# Editing a minibinder against cadherin-related family member 2

Our target was a cadherin domain of human cadherin-related family member 2.

Target sequence: AQVNFTGYVDEHASPRIPIDDLTMVVYDPDKGSNGTFLLSLGGPDAEAFSVSPERAVGSASVQVLVRVSALVDYERQTAMAVQVVATDSVSQNFSVAMVTIHLRDINDHRPTF

Starting binder: GGPVIRPQIDYSAIPEYEVKKTAKALIKYLREEIKDYTGDEAKEFVKDIRKAIKAFKDFANGKISFKELVKRLKKIEKKPGVAGLINDFYENQ

Every structure and outcome here was predicted by computation, not measured.

## 1. Tyrosine in place of Asp36

We began in the binder's first helix, with tyrosine in place of Asp36, which rested against target Lys31. The bottom line was that predicted binding was unaffected.

Tyrosine met the same lysine, so perhaps that contact did not depend on a negative charge. The starting design remained the incumbent, our best so far.

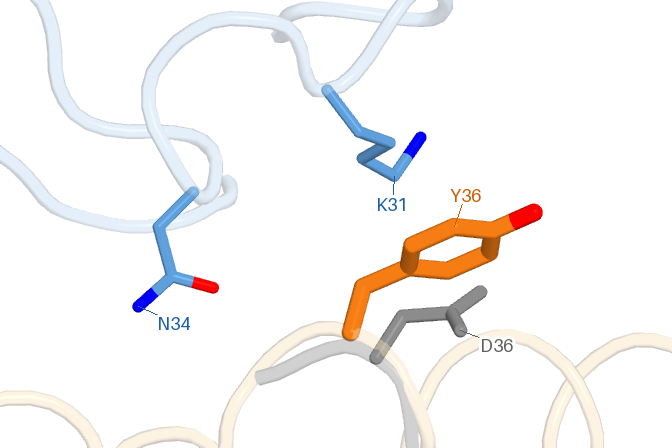
Tyrosine in place of Asp36, with the old side chain gray, the new one orange, and target Lys31 and Asn34 blue. Here and below, any dashes link polar atoms that lie close in one sampled model; the text counts only contacts that most of the models share.

## 2. Lysine in place of Asp36

Next came lysine in place of Asp36, reversing the charge beside target Lys31. The predicted binding outlook was neutral, and the incumbent stayed.

The new lysine still lay against Lys31. An important charge attraction should have suffered from this reversal, so there probably was none.

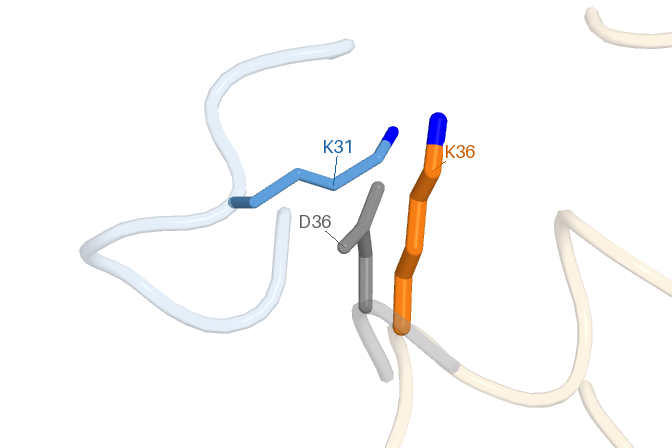
Lysine in place of Asp36, beside target Lys31.

## 3. Tyrosine in place of Asp36, proline in place of Thr38

This trial paired tyrosine in place of Asp36, beside target Lys31, with proline in place of Thr38, a loop residue whose backbone hydrogen-bonded to target Asn34. Computationally, this binder bound comparably to the incumbent, which was kept.

Tyrosine stayed against Lys31, while proline made no lasting contact. The bond to Asn34 seemed dispensable.

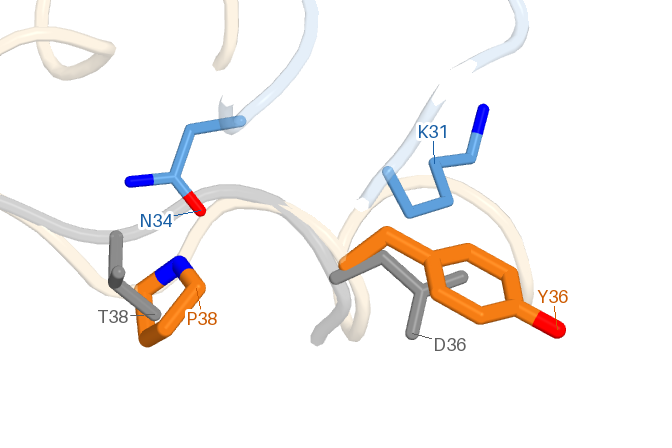
Tyrosine in place of Asp36 and proline in place of Thr38, with target Lys31 and Asn34.

## 4. Valine in place of Phe45

The binder's second helix received valine in place of Phe45, whose ring lay across target Val57, Gly58 and Ser59. Predicted affinity was greatly reduced, and the edit was dropped.

The binder could no longer be placed confidently, so we had no new contacts to trust. A broad ring can cover the flat surface at a glycine, and valine was probably too short to do so.

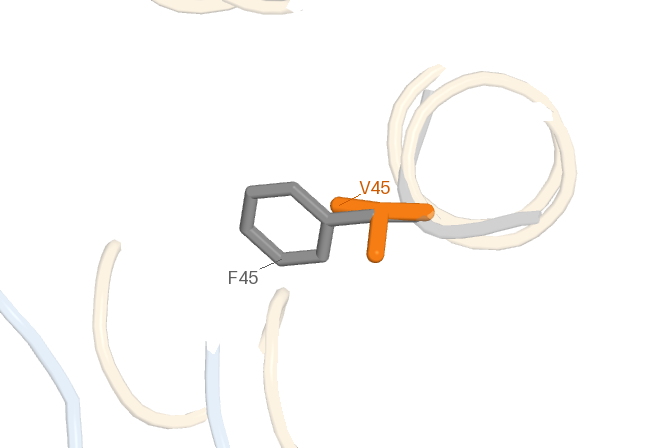
Valine in place of Phe45, with the old binder laid onto the new pose.

## 5. Valine in place of Pro3, isoleucine in place of Pro7

Here we had valine in place of Pro3 and isoleucine in place of Pro7. Pro3, in the binder's opening loop, nestled among target Asp28, Phe37, Ala86, Thr87 and Asp88, its backbone hydrogen-bonding to Ser95. Pro7, on the binder's strand, touched target Phe5. The upshot was far poorer predicted binding, and neither edit survived.

No reliable binding arrangement emerged. Proline restricts the backbone, so these edits may have loosened the segment, but we could not assign the loss to either one.

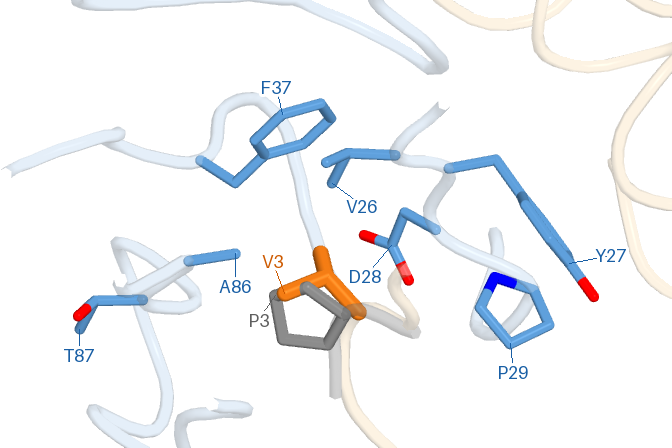
Valine in place of Pro3, with target residues including Asp28, Phe37, Ala86 and Thr87.

## 6. Leucine in place of Ala83, glycine in place of Asp88

The binder's fourth helix took leucine in place of Ala83, which touched target Val25, and glycine in place of Asp88, which touched target Tyr27. The modelled binding outlook was negative, so the incumbent stood.

Leucine only grazed target Val25 and Ser59, glycine scarcely reached Tyr27, and binder Leu85 lost that tyrosine. Extra bulk may have displaced the helix, or glycine may have destabilized it; this trial could not separate the two.

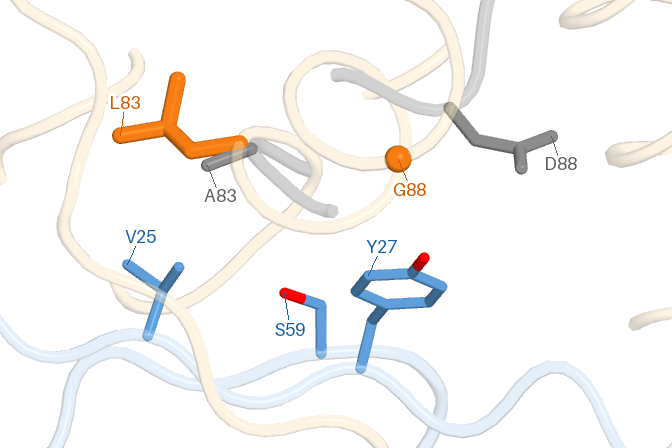
Leucine in place of Ala83 and glycine in place of Asp88, with target Val25, Tyr27 and Ser59.

## 7. Tyrosine in place of Pro3

We returned to the pocket around target Asp28, Phe37 and Ala86 through Asp88, with tyrosine in place of Pro3. Computationally, this binder bound about as well as the incumbent and did not replace it.

Tyrosine traded target Ala86 and Thr87 for Val26 and Tyr27, and hydrogen-bonded to the backbone of Gly35. The gains and losses may have cancelled; proline was apparently not essential here.

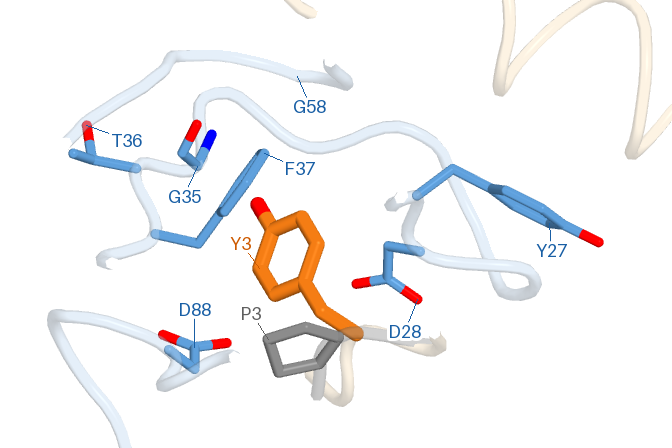
Tyrosine in place of Pro3, with target residues including Tyr27, Asp28, Gly35 and Phe37.

## 8. Asparagine in place of Pro80

In the binder's third helix came asparagine in place of Pro80, which only brushed target Ser59 and Ala60. Predicted affinity improved, and this design became the incumbent.

Asn80 formed a backbone-to-backbone hydrogen bond with target Ser61. Notice that proline lacks an amide hydrogen and constrains the chain, so its removal may have mattered more than asparagine's side chain.

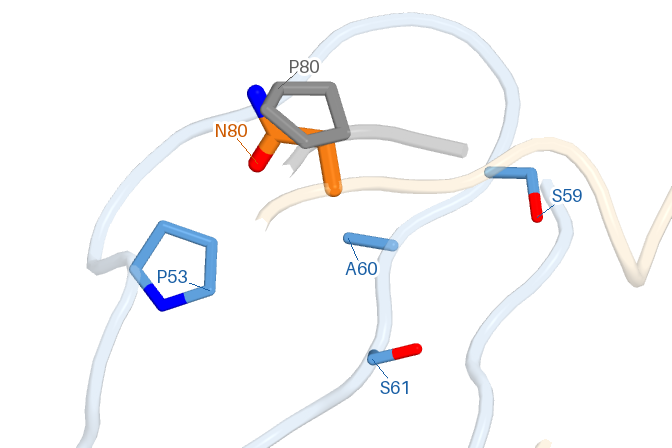
Asparagine in place of Pro80, with target Pro53, Ser59, Ala60 and Ser61.

## 9. Tyrosine in place of Asp36

With Asn80 carried forward, tyrosine in place of Asp36 was tried again beside target Lys31. The bottom line was no real change in predicted binding, and the edit was left behind.

Tyrosine kept the contact, and binder Tyr37 gained a hydrogen bond to Lys31, while binder Glu77 lost one to target Ser61. That may have been an even trade.

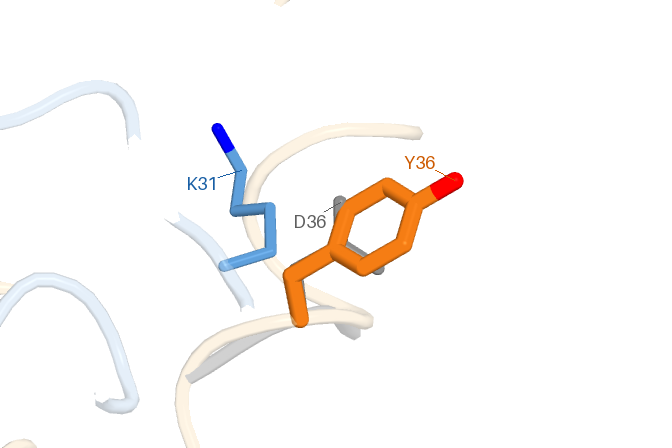
Tyrosine in place of Asp36, beside target Lys31.

## 10. Tyrosine in place of Asp36, glutamine in place of Asn87

Tyrosine in place of Asp36, next to target Lys31, was then joined by glutamine in place of Asn87, a fourth-helix residue without a consistent target contact. The computed binding outlook was neutral, and neither edit was kept.

Tyrosine again met Lys31, and glutamine just brushed target Val25. Presumably neither added enough contact to matter.

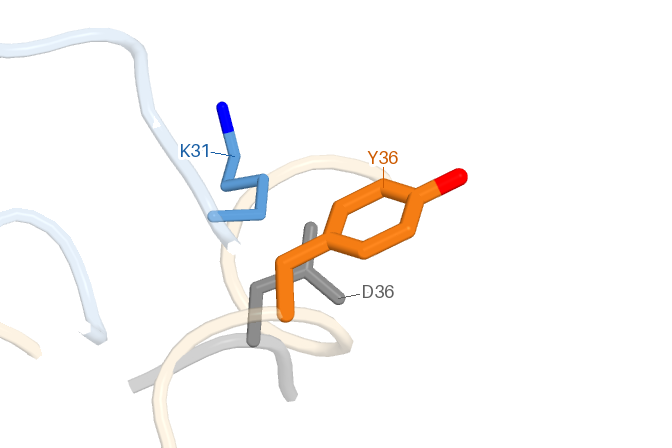
Tyrosine in place of Asp36, with target Lys31.

## 11. Leucine in place of Gln8

Just past the binder's strand came leucine in place of Gln8. The glutamine touched target Thr23 and Val25, paired backbones with Thr23, and hydrogen-bonded to Ser61. Computationally, this binder bound comparably to the incumbent, which stayed.

Leucine kept the packing and backbone pairing but gave up the Ser61 bond, suggesting that a polar side chain was optional here.

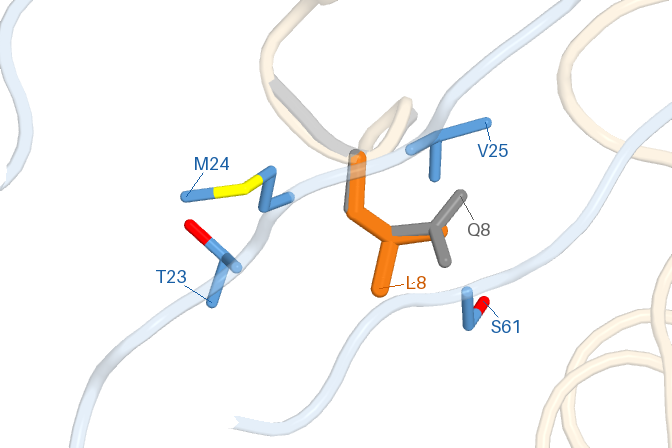
Leucine in place of Gln8, with target Thr23, Met24, Val25 and Ser61.

## 12. Leucine in place of Gln8, glutamine in place of Asn87

This trial combined leucine in place of Gln8, which contacted target Thr23, Val25 and Ser61, with glutamine in place of Asn87, which had no regular partner. Predicted affinity improved slightly, and both edits entered the incumbent.

Leucine held only Thr23, through packing and backbone pairing, and Gln87 made no lasting contact. The contacts did not explain the gain. Neither edit had helped in its earlier setting, so the combination may have mattered.

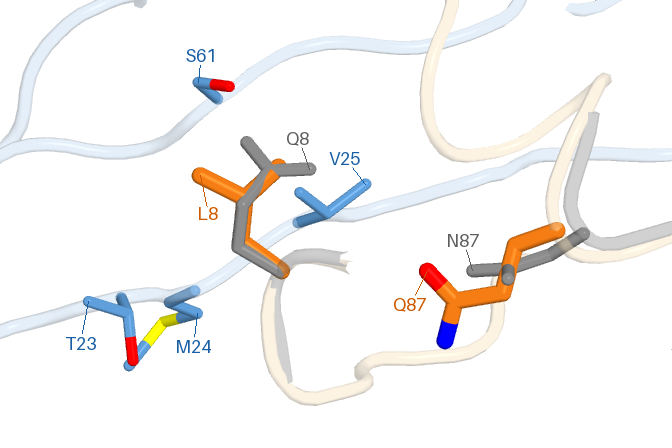
Leucine in place of Gln8 and glutamine in place of Asn87, with target Thr23, Met24, Val25 and Ser61.

## 13. Phenylalanine in place of Ile5

The binder's strand took phenylalanine in place of Ile5, which sat in a largely hydrophobic pocket of target Phe5, Met24, Val26, Ala86 and Ser95 through Ala97. In short, predicted binding was unaffected, and isoleucine stayed.

The ring kept those contacts and also reached target Val3 and Val84, while binder Pro7 lost touch with target Phe5. The pocket seemed to accept extra bulk without rewarding it.

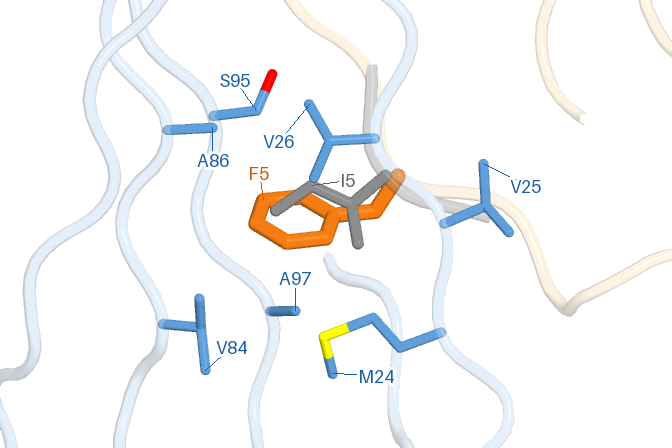
Phenylalanine in place of Ile5, with target residues including Met24, Val26, Val84 and Ala97.

## 14. Methionine in place of Pro3

Next was methionine in place of Pro3, amid target Asp28, Phe37 and Ala86 through Asp88. The predicted binding outlook was neutral, leaving the incumbent unchanged.

Methionine preserved proline's contacts and added target Phe94, while binder Ile5 lost target Ala86. Its flexible, nonpolar chain probably filled the site about as well.

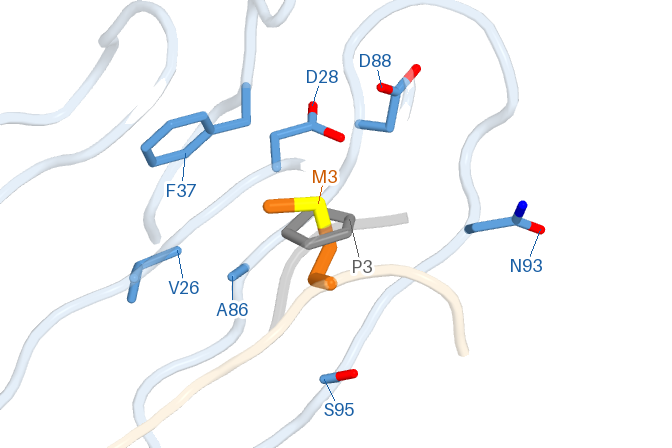
Methionine in place of Pro3, with target residues including Asp28, Phe37, Ala86 and Asp88.

## 15. Glutamine in place of Glu33

The binder's first helix received glutamine in place of Glu33, which formed a salt bridge with target Lys31. Computationally, this binder bound slightly more favorably than the incumbent and replaced it.

Glutamine hydrogen-bonded to Lys31, and binder Glu77 gained packing against target Ser61. A neutral amide may have satisfied the lysine while being easier to draw out of water.

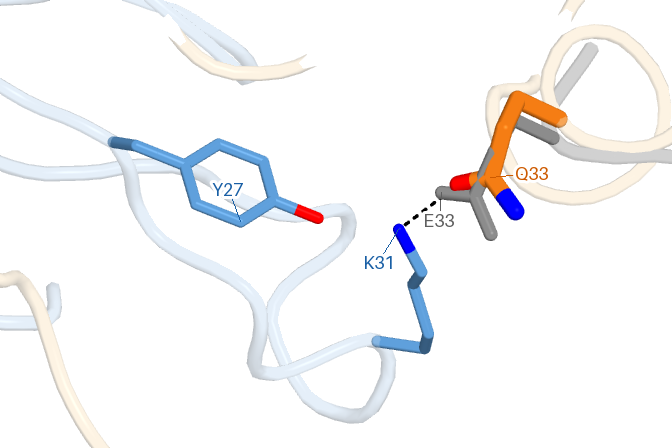
Glutamine in place of Glu33, with target Tyr27 and Lys31.

## What the predictions favored

The best design overall carried Leu8, Gln33, Asn80 and Gln87. Its interface was modelled confidently, and its predicted binding was far better than at the start.

Final binder: GGPVIRPLIDYSAIPEYEVKKTAKALIKYLREQIKDYTGDEAKEFVKDIRKAIKAFKDFANGKISFKELVKRLKKIEKKNGVAGLIQDFYENQ

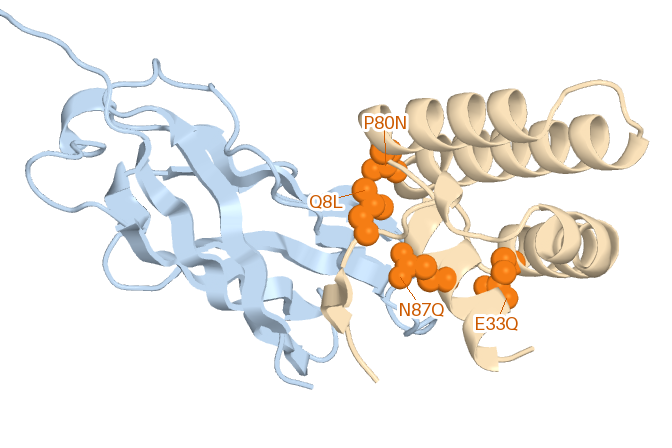
The final complex, with the target pale blue, the binder pale orange, and side chains that differ from the start as orange spheres.

So what did this target want? The predictions favored backbone pairing of binder Val4, Arg6 and Leu8 with target Tyr27, Val25 and Thr23. Alongside, they favored pocket-filling side chains: isoleucine or phenylalanine at binder position 5, and proline, tyrosine or methionine at position 3.

In the binder's helices, they favored a broad ring at 45 over target Val57 through Ser59 and, slightly, a neutral amide at 33 facing target Lys31. Asparagine was preferred to proline at 80, although its backbone bond was not among the final contacts. Position 36 tolerated acidic, basic and aromatic side chains alike.

The predictions argued against shrinking binder Phe45 to valine, against combining valine at 3 with isoleucine at 7, and against pairing leucine at 83 with glycine at 88, on the helix where Leu85 and Asp88 held target Tyr27.